Side-chain changes in a minibinder against Legionella TrbH

The target was the conjugal transfer protein TrbH from Legionella.

Target sequence: MMKNLVLVLMLLSLSACTSMRYGNVSQMSEKSTEFIVKESLIRLVSLYPPAKTKLAIVRPRDNFGLKLIKALRQSGYSVSEGSNAKGAINFFYVMDAPIQNKLYRVTLYLGSKTLTRAYSIKKGTLRPLGLWTRQE

Starting minibinder sequence: SEELRILREELRLNRREFKREYRELRAQGPAGRAAIRELVREFRQFLKDHPELNSDAAEAELEAIIAQ

A model of the two together, with the target as the first chain:
């Protein structure tokens, strides 16, 4: 019985390490989340015309992902929840915080291509740190 | 510090991306000129906002590229 408690605590610790899914930044305000959603949408629209672009995504469970998918559909993208959609680009994202409370980063994956932007908090306000970058 | 190391990596990535986008936009000829002005302005702002990165080399590289 006592060994089961230790095992449960260890399992809970392992769950906290699964940061490779869609979102992993619980400390972002609603306003900051919406800002980065808007930034991501503007960048995506500039590179992937909505009328010509079909996206396939695994259903997100986090606030950022849900807002992003809603914004994509509202902008005219065809967004399907499945990886087998013919002619669709596999789409997913990662939101992380390389320096907690100071530096945040969004990465958008479109097939084999990536788009990344970092954001800093300065005087309590989230703002872009630099350019959108393409990473291999 | 770890913070400075991460910020320097962001500078490196931004320099690489600036050069790549500048070349791509330059290849568009006159149609790319407005986008080039915005790219240069944005990159200069990044360098100005982060004096702690000791970005003199990045600024010199920027000026050399746009002088071509």
């Amino acid at each position: 019985m006592m060994k089961n408690l230790v095992l449960v605590l260890m399992l809970l610790s392992l769950s906290a390490c699964t940061s490779m899914r869609y979102g992993n930044v619980s400390q972002m305000s609603e306003k900051s989340t919406e800002f980065i959603v808007k930034e991501s949408l503007i960048r995506l629209v500039s590179l992937y015309p909505p009328a010509k672009t079909k996206l396939a995504i695994v259903r997100p469970r986090d606030n950022f992902g849900l807002k992003l998918i809603k914004a994509l559909r509202q902008s005219g993208y065809s967004v399907s929840e499945g990886s087998n959609a013919k002619g669709a680009i596999n789409f997913f994202y990662v939101m992380d915080a390389p320096i907690q409370n100071k530096l945040y980063r969004v990465t958008l994956y479109l097939g084999s291509k990536t788009l990344t932007r970092a954001y800093s908090i300065k005087k309590g306000t989230l703002r872009p740190l630099g350019l959108w970058t393409r990473q291999e | 510090s770890e913070e400075l190391r991460i910020l320097r990596e962001e500078l490196r990535l931004n320099r690489r991306e600036f050069k790549r986008e500048y070349r791509e936009l330059r290849a568009q000829g006159p149609a790319g000129r407005a986008a080039i002005r915005e790219l240069v302005r944005e990159f200069r702002q990044f360098l100005k906002d982060h004096p702690e990165l000791n970005s003199d080399a990045a600024e010199a590289e920027l000026e050399a590229i746009i002088a071509q």

All structures and effects on binding described here were computed with a model, not measured.

The first trial made E3D+L39V in the starting design. Binder Glu3 had packed against target Ile99 and formed a salt bridge with target Lys102, while binder Leu39 rested on target Leu131. The pair was predicted to be strongly destabilizing for binding, so the starting design remained the parent, the best design so far. The variant could not be placed reliably on the target. Both changes shorten a side chain, so lost reach at either site may have been responsible.

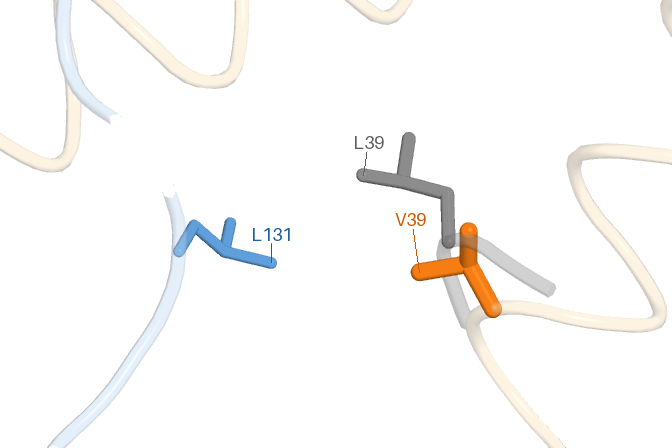
L39V beside target Leu131, with the variant laid onto the parent's pose, the old side chain in gray, the new one in orange and target residues in blue. Throughout, dashed lines are the polar contacts of just the one model drawn; the text goes by what most predictions agree on, which may be fewer bonds.

I66L changed a residue in the binder's third helix that had no stable contact with the target. The predicted grip neither tightened nor loosened, and the parent was retained. Leu66 also stayed clear of the target, which probably explains the lack of effect.

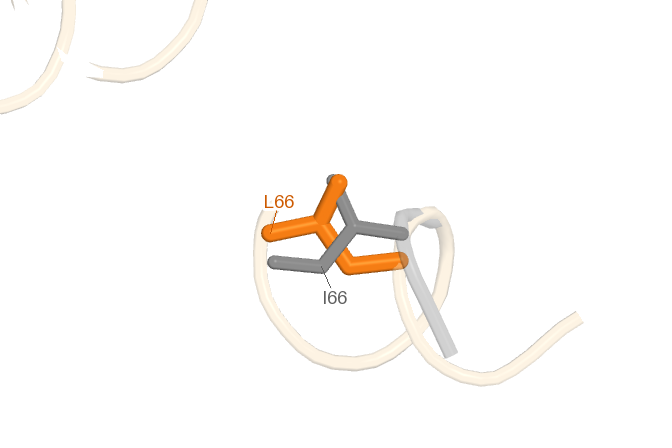
I66L, with no target residue near enough to draw.

E10L replaced a first-helix glutamate that lay against target Ala118 and Leu129. Predicted binding improved, and the variant became the parent. Leu10 kept those contacts and also reached target Leu103. This patch is nonpolar, so leucine likely covered it better without the cost of stripping water from a charged group.

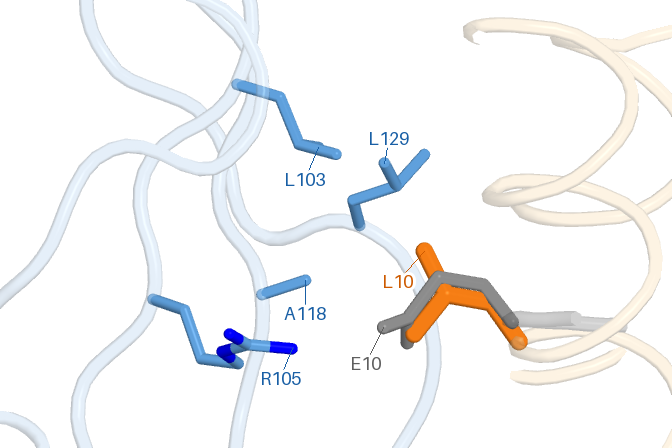
E10L among target Leu103, Arg105, Ala118 and Leu129.

E3R+L7V altered binder Glu3, the partner of target Ile99 and Lys102, and binder Leu7, which grazed target Leu129. The variant was dropped, as it was predicted to bind far worse. Arg3 made no lasting contact, and Val7 only brushed target Ile99. Binder Ile6 also lost its packing on target Ile99, and binder Asn14 its packing on target Leu131. A positive charge facing a lysine may have unsettled this end of the helix, though the smaller valine could share the blame.

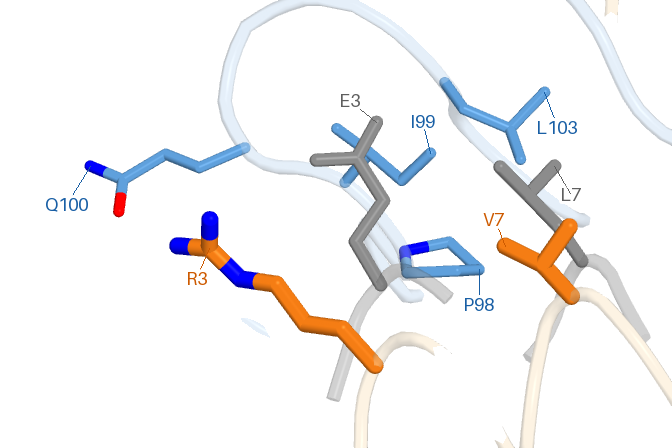
E3R+L7V near target Pro98, Ile99, Gln100 and Leu103, with the old binder laid onto the new pose.

L13R+H50L changed binder Leu13, in slight contact with target Thr133, and the binder's loop residue His50, which sat against target Leu129. Predicted affinity moved upward, and both changes joined Leu10 in the new parent. Arg13 hydrogen-bonded to target Thr116 and Thr133 and packed on the latter, while Leu50 only skimmed target Leu129. Among other adjustments, binder Leu7 settled on target Ile99, binder Asp49 paired with target Lys122, and binder Glu17 gained packing on target Leu131 as binder Asn14 lost it. Arginine's long reach and hydrogen-bond donors plausibly suit threonine hydroxyls, but the gain belonged to the pair.

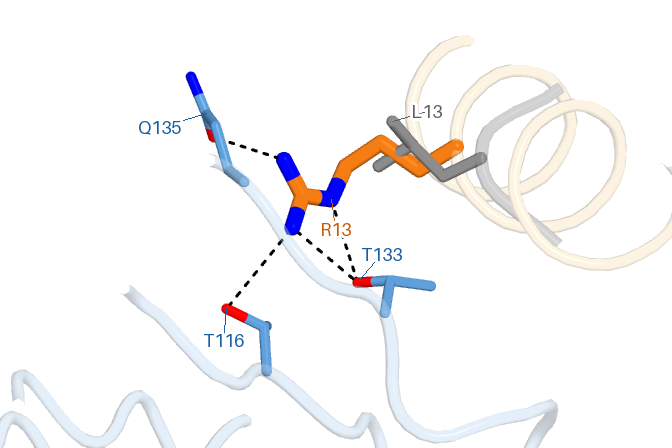
L13R beside target Thr116, Thr133 and Gln135.

L10E+E63A restored glutamate where binder Leu10 met target Leu103, Ala118 and Leu129, and replaced Glu63, a third-helix residue outside the interface. The predicted effect on binding was neutral, and neither change was kept. Glu10 gave up the nonpolar packing but formed a salt bridge with target Arg105, while Ala63 made no stable contact. Binder Arg13 now lay near target Arg105 and traded its hydrogen bond to target Thr116 for packing. The salt bridge, absent in the starting design, may have made up for the lost leucine contacts.

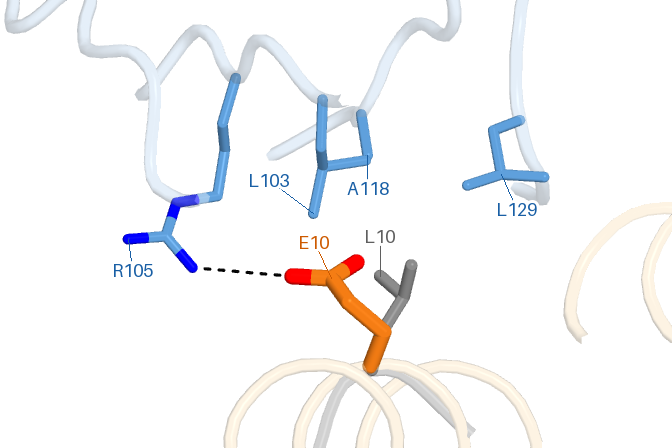
L10E among target Leu103, Arg105, Ala118 and Leu129.

E3I+N54Y replaced binder Glu3, which engaged target Ile99 and Lys102, and Asn54, a binder loop residue with no regular target partner. The modelled grip was about the same, so the parent stood. Ile3 lost the salt bridge and only grazed target Ile99, and Tyr54 found no partner. These contacts did not explain why the loss went unpenalized.

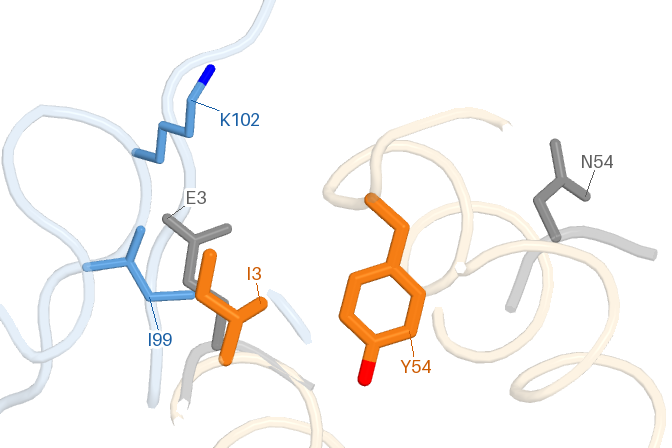
E3I+N54Y, shown with target Ile99 and Lys102.

R13W+L39E changed binder Arg13, hydrogen-bonded to target Thr116 and Thr133, and binder Leu39, which lay on target Leu131 from the second helix. Predicted binding deteriorated sharply, and the parent was kept. No dependable bound structure emerged. Tryptophan offers fewer hydrogen-bond donors than arginine, and glutamate would put a charge against a leucine, so either could have done the damage.

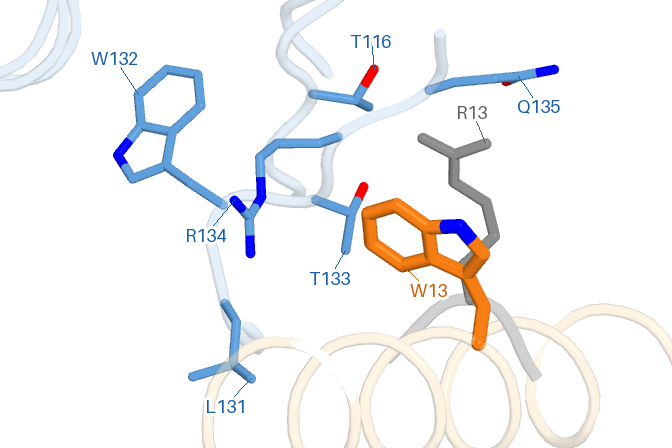
R13W near target Thr116 and Leu131 through Gln135, with the variant laid onto the parent's pose.

E3I alone replaced the binder glutamate that contacted target Ile99 and Lys102. This variant was predicted to bind far worse and was discarded. Ile3 again made only glancing contact with target Ile99. Farther away, binder Glu24 lost its salt bridge to target Arg134, and the second helix repacked, with binder Leu39 and Phe43 taking over from Phe46 on target Gly130. Glu3 may have helped hold the whole binder in position, although the contacts did not show why the same change was tolerated alongside N54Y.

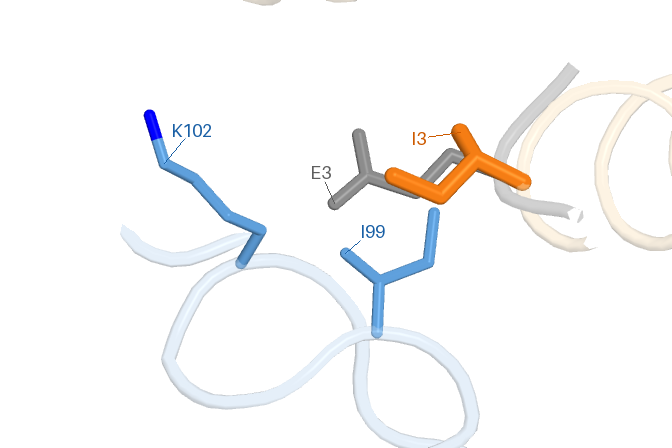
E3I beside target Ile99 and Lys102.

K19R changed a first-helix lysine that did not engage the target. Predicted affinity hardly moved, and Lys19 stayed. Arg19 kept the charge and likewise found no partner, so the interface probably saw little difference.

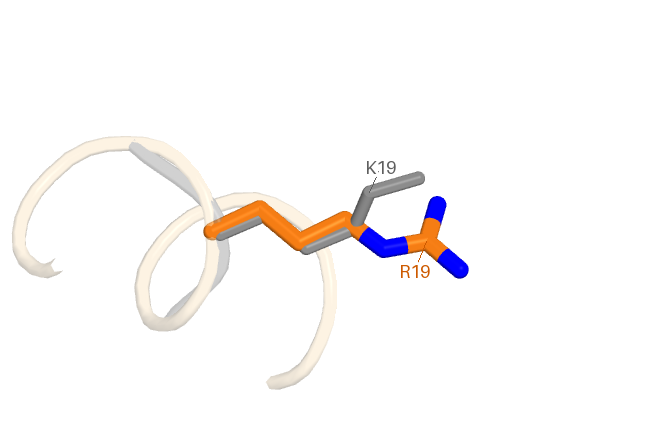
K19R, with no target residue within drawing range.

E3V+I6V changed binder Glu3, with its links to target Ile99 and Lys102, and binder Ile6, which packed against target Pro98 and Ile99. The computed verdict was strongly destabilizing for binding, and the parent remained. Val6 kept its contacts, but Val3 only brushed target Ile99 and the binder shifted. Binder Leu10 left target Leu129, binder Glu24 parted from target Arg134, and the second helix repacked as with E3I. That resemblance pointed toward position 3, without clearing I6V.

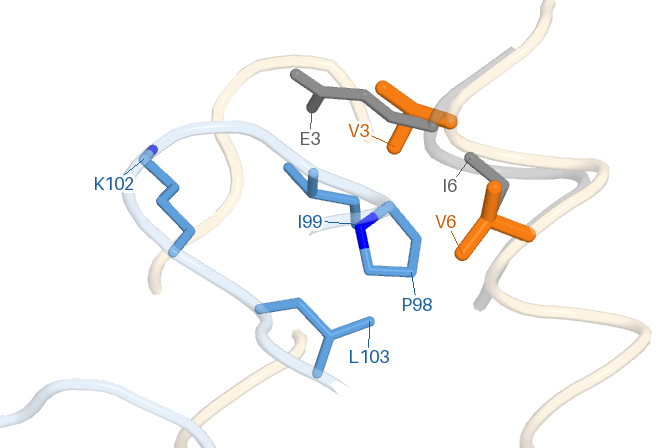
E3V+I6V near target Pro98, Ile99, Lys102 and Leu103.

R13W+E17K replaced binder Arg13, the partner of target Thr116 and Thr133, together with binder Glu17. That glutamate had packed on target Leu131 and Thr133 and held target Arg134 by a salt bridge and a hydrogen bond to its backbone. The predicted grip loosened greatly, and both changes were rejected. Trp13 lay against target Thr133 and Gln135 without arginine's hydrogen bonds. Lys17 kept the packing and bonded to the backbone of target Trp132, but it lost target Arg134 and sat close to target Arg43. Binder Glu3 also lost its salt bridge. Charge reversal among arginines was a likely cost, though it could not be separated from the effect of tryptophan.

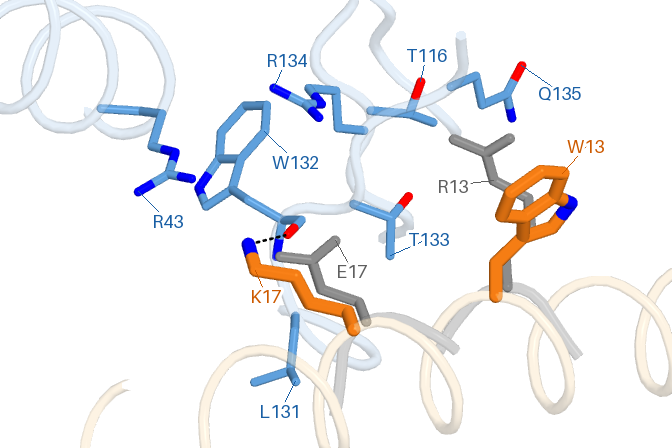
R13W+E17K with target Arg43, Thr116 and Leu131 through Gln135.

A60D introduced a charge at a third-helix position away from the interface. Predicted binding held steady, and the change was not adopted. Asp60 made no stable target contact, so its charge presumably had little to act on.

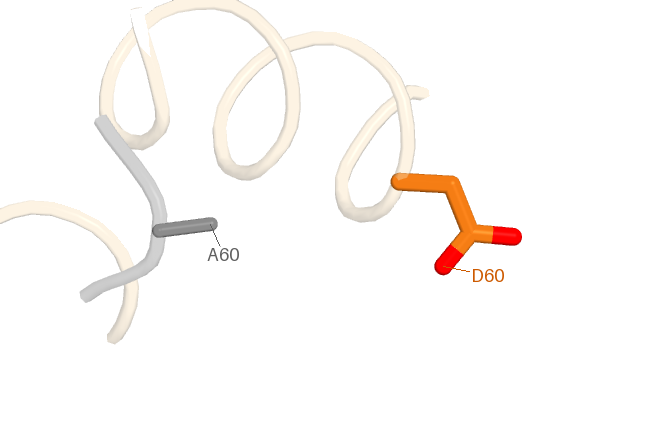
A60D, with the old binder laid onto the new pose and no target residue close enough to draw.

R13P+F18L changed binder Arg13, bonded to target Thr116 and Thr133, and binder Phe18, which lightly touched target Leu131. The variant was set aside, with far worse predicted binding. Its position on the target was uncertain. Proline cannot donate hydrogen bonds and tends to break a helix in mid-course, making it the likelier culprit, though F18L was not tested alone.

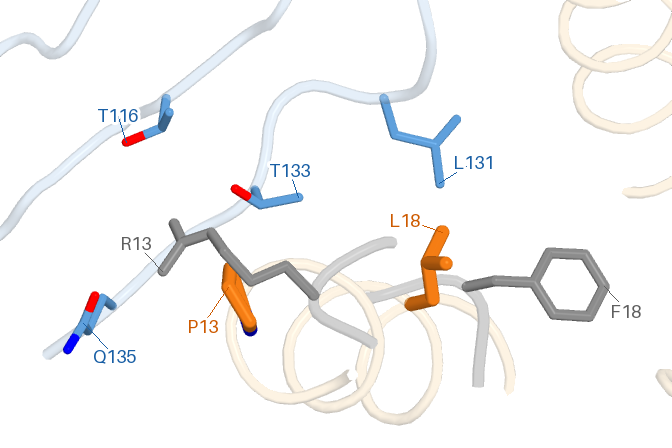
R13P+F18L near target Thr116, Leu131, Thr133 and Gln135, with the variant laid onto the parent's pose.

R20Y+F46I replaced binder Arg20, which packed on target Arg134 despite their like charges, and binder Phe46, which covered target Leu129 and Gly130. Predicted affinity moved downward, so the parent was retained. Tyr20 still lay on target Arg134, but Ile46 reached only target Gly130. New contacts, including a salt bridge from binder Glu52 to target Lys102, did not compensate. Losing the broad phenyl ring may have outweighed any relief from repulsion, though neither change was isolated.

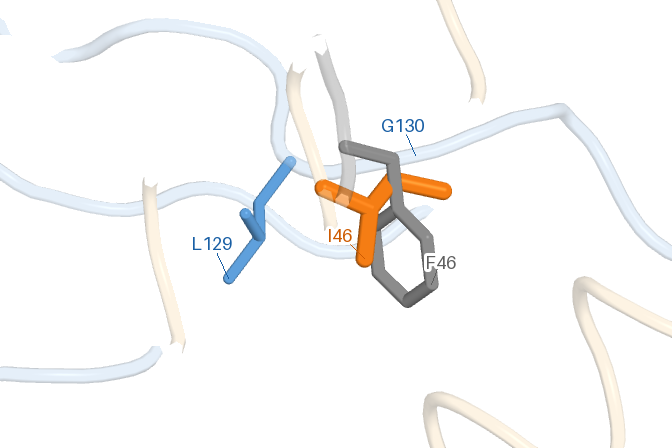
F46I beside target Leu129 and Gly130.

I6K+R20E changed binder Ile6, on target Pro98 and Ile99, and reversed the charge of binder Arg20, next to target Arg134. The pair was computed to be neutral for binding and was not carried forward. Lys6 preserved the packing, probably through its hydrocarbon stem, and Glu20 formed a salt bridge with target Arg134. That arginine already paired with binder Glu17 and Glu24, so another acid may have added little, or a cost at position 6 may have masked a gain.

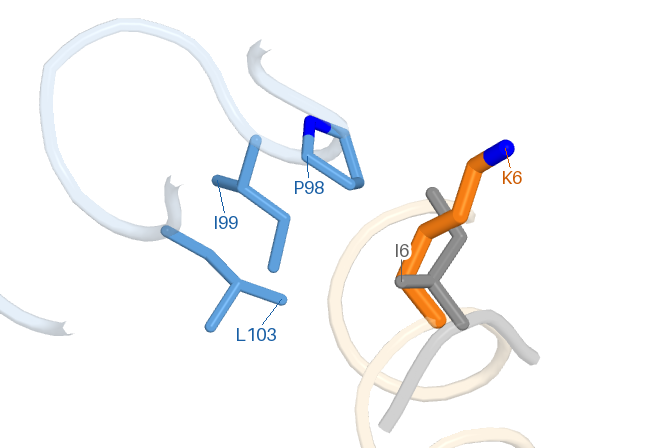
I6K beside target Pro98, Ile99 and Leu103.

L4P replaced a leucine near the start of the first helix that had no firm target contact. The predicted grip stayed much the same, and the parent was unchanged. Pro4 also stayed off the target, although binder Arg13 lost its hydrogen bond to target Thr116. Proline was probably tolerated because a helix's first turn does not need its backbone amide hydrogens.

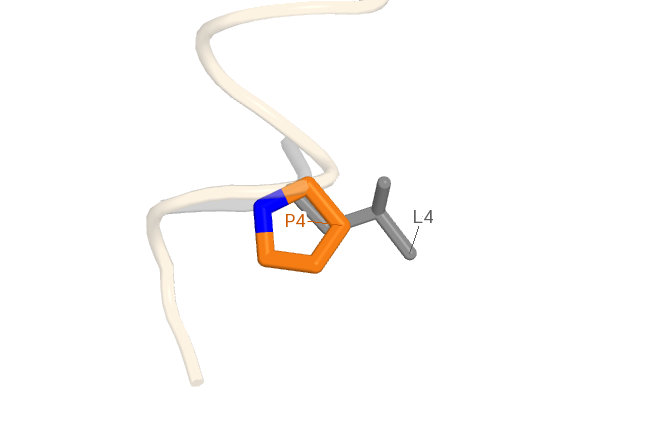
L4P, with no target residue near enough to show.

E38K reversed the charge of a second-helix residue that lacked a target partner. Predicted binding stayed level with the parent, which was kept. Lys38 made no stable contact either, and was probably too far from the target's charges to matter.

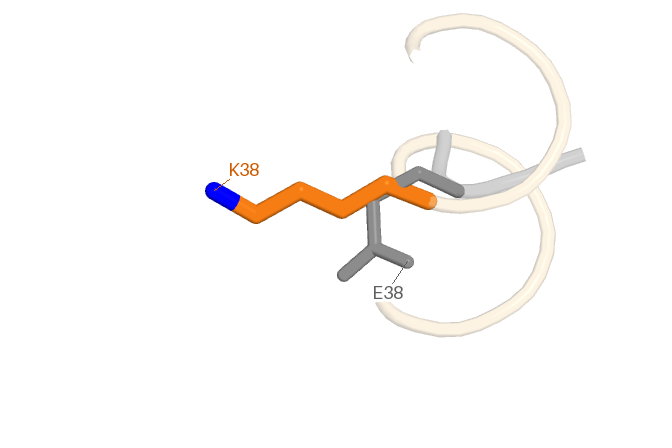
E38K, with no target residue close enough to appear.

L10F+E24V changed binder Leu10, nestled against target Leu103, Ala118 and Leu129, and binder Glu24, salt-bridged to target Arg134. The variant was expected to bind far worse and was dropped. It yielded no trustworthy bound arrangement. A rigid ring may have crowded a site that accepted both leucine and glutamate, and valine could not keep the salt bridge, so either might account for the loss.

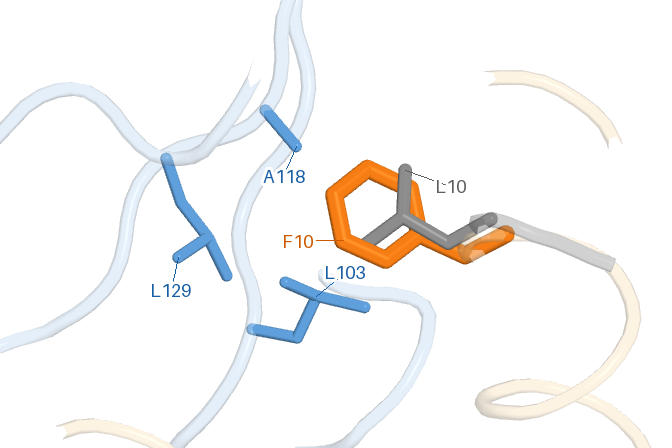
L10F among target Leu103, Ala118 and Leu129.

The best design overall carried E10L+L13R+H50L. It was predicted to bind far better than the starting design, with a confidently modelled interface.

Final minibinder sequence: SEELRILRELLRRNRREFKREYRELRAQGPAGRAAIRELVREFRQFLKDLPELNSDAAEAELEAIIAQ

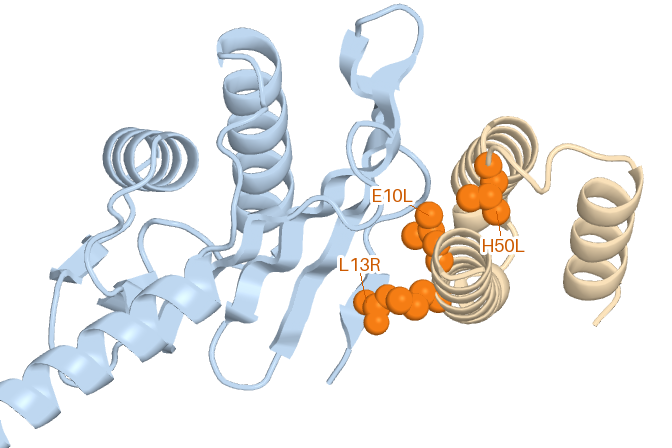
The whole final complex, with the target in pale blue, the binder in pale orange and the side chains that differ from the start as orange spheres.

Against this target, the predictions favor a first helix with a nonpolar patch flanked by charged anchors. At one end, they favor binder Glu3 beside target Lys102, with hydrocarbon from binder positions 6 and 7 against the target's Pro98 and Ile99 patch. Binder position 10 suits leucine against target Leu103, Ala118 and Leu129, although glutamate held its own in a variant where it reached target Arg105. Further along, the favored arrangement has binder Arg13, gained together with Leu50, bonding to the target's threonines, binder Asn14 bonding to the backbone of target Leu131, and binder Glu17 and Glu24 pairing with target Arg134. From the second helix, it has nonpolar Leu39 and aromatic Phe46 covering target Leu129 through Leu131, and Asp49 meeting target Lys122.

The predictions argue against replacing binder Glu3, which was tolerated only alongside N54Y. On the weaker evidence of paired changes, they also disfavor an aromatic ring at binder position 10, tryptophan or proline at 13, a positive charge at 17, valine at 24, and smaller or charged side chains in place of Leu39 and Phe46. Changes made only to residues away from the interface offered no predicted gain.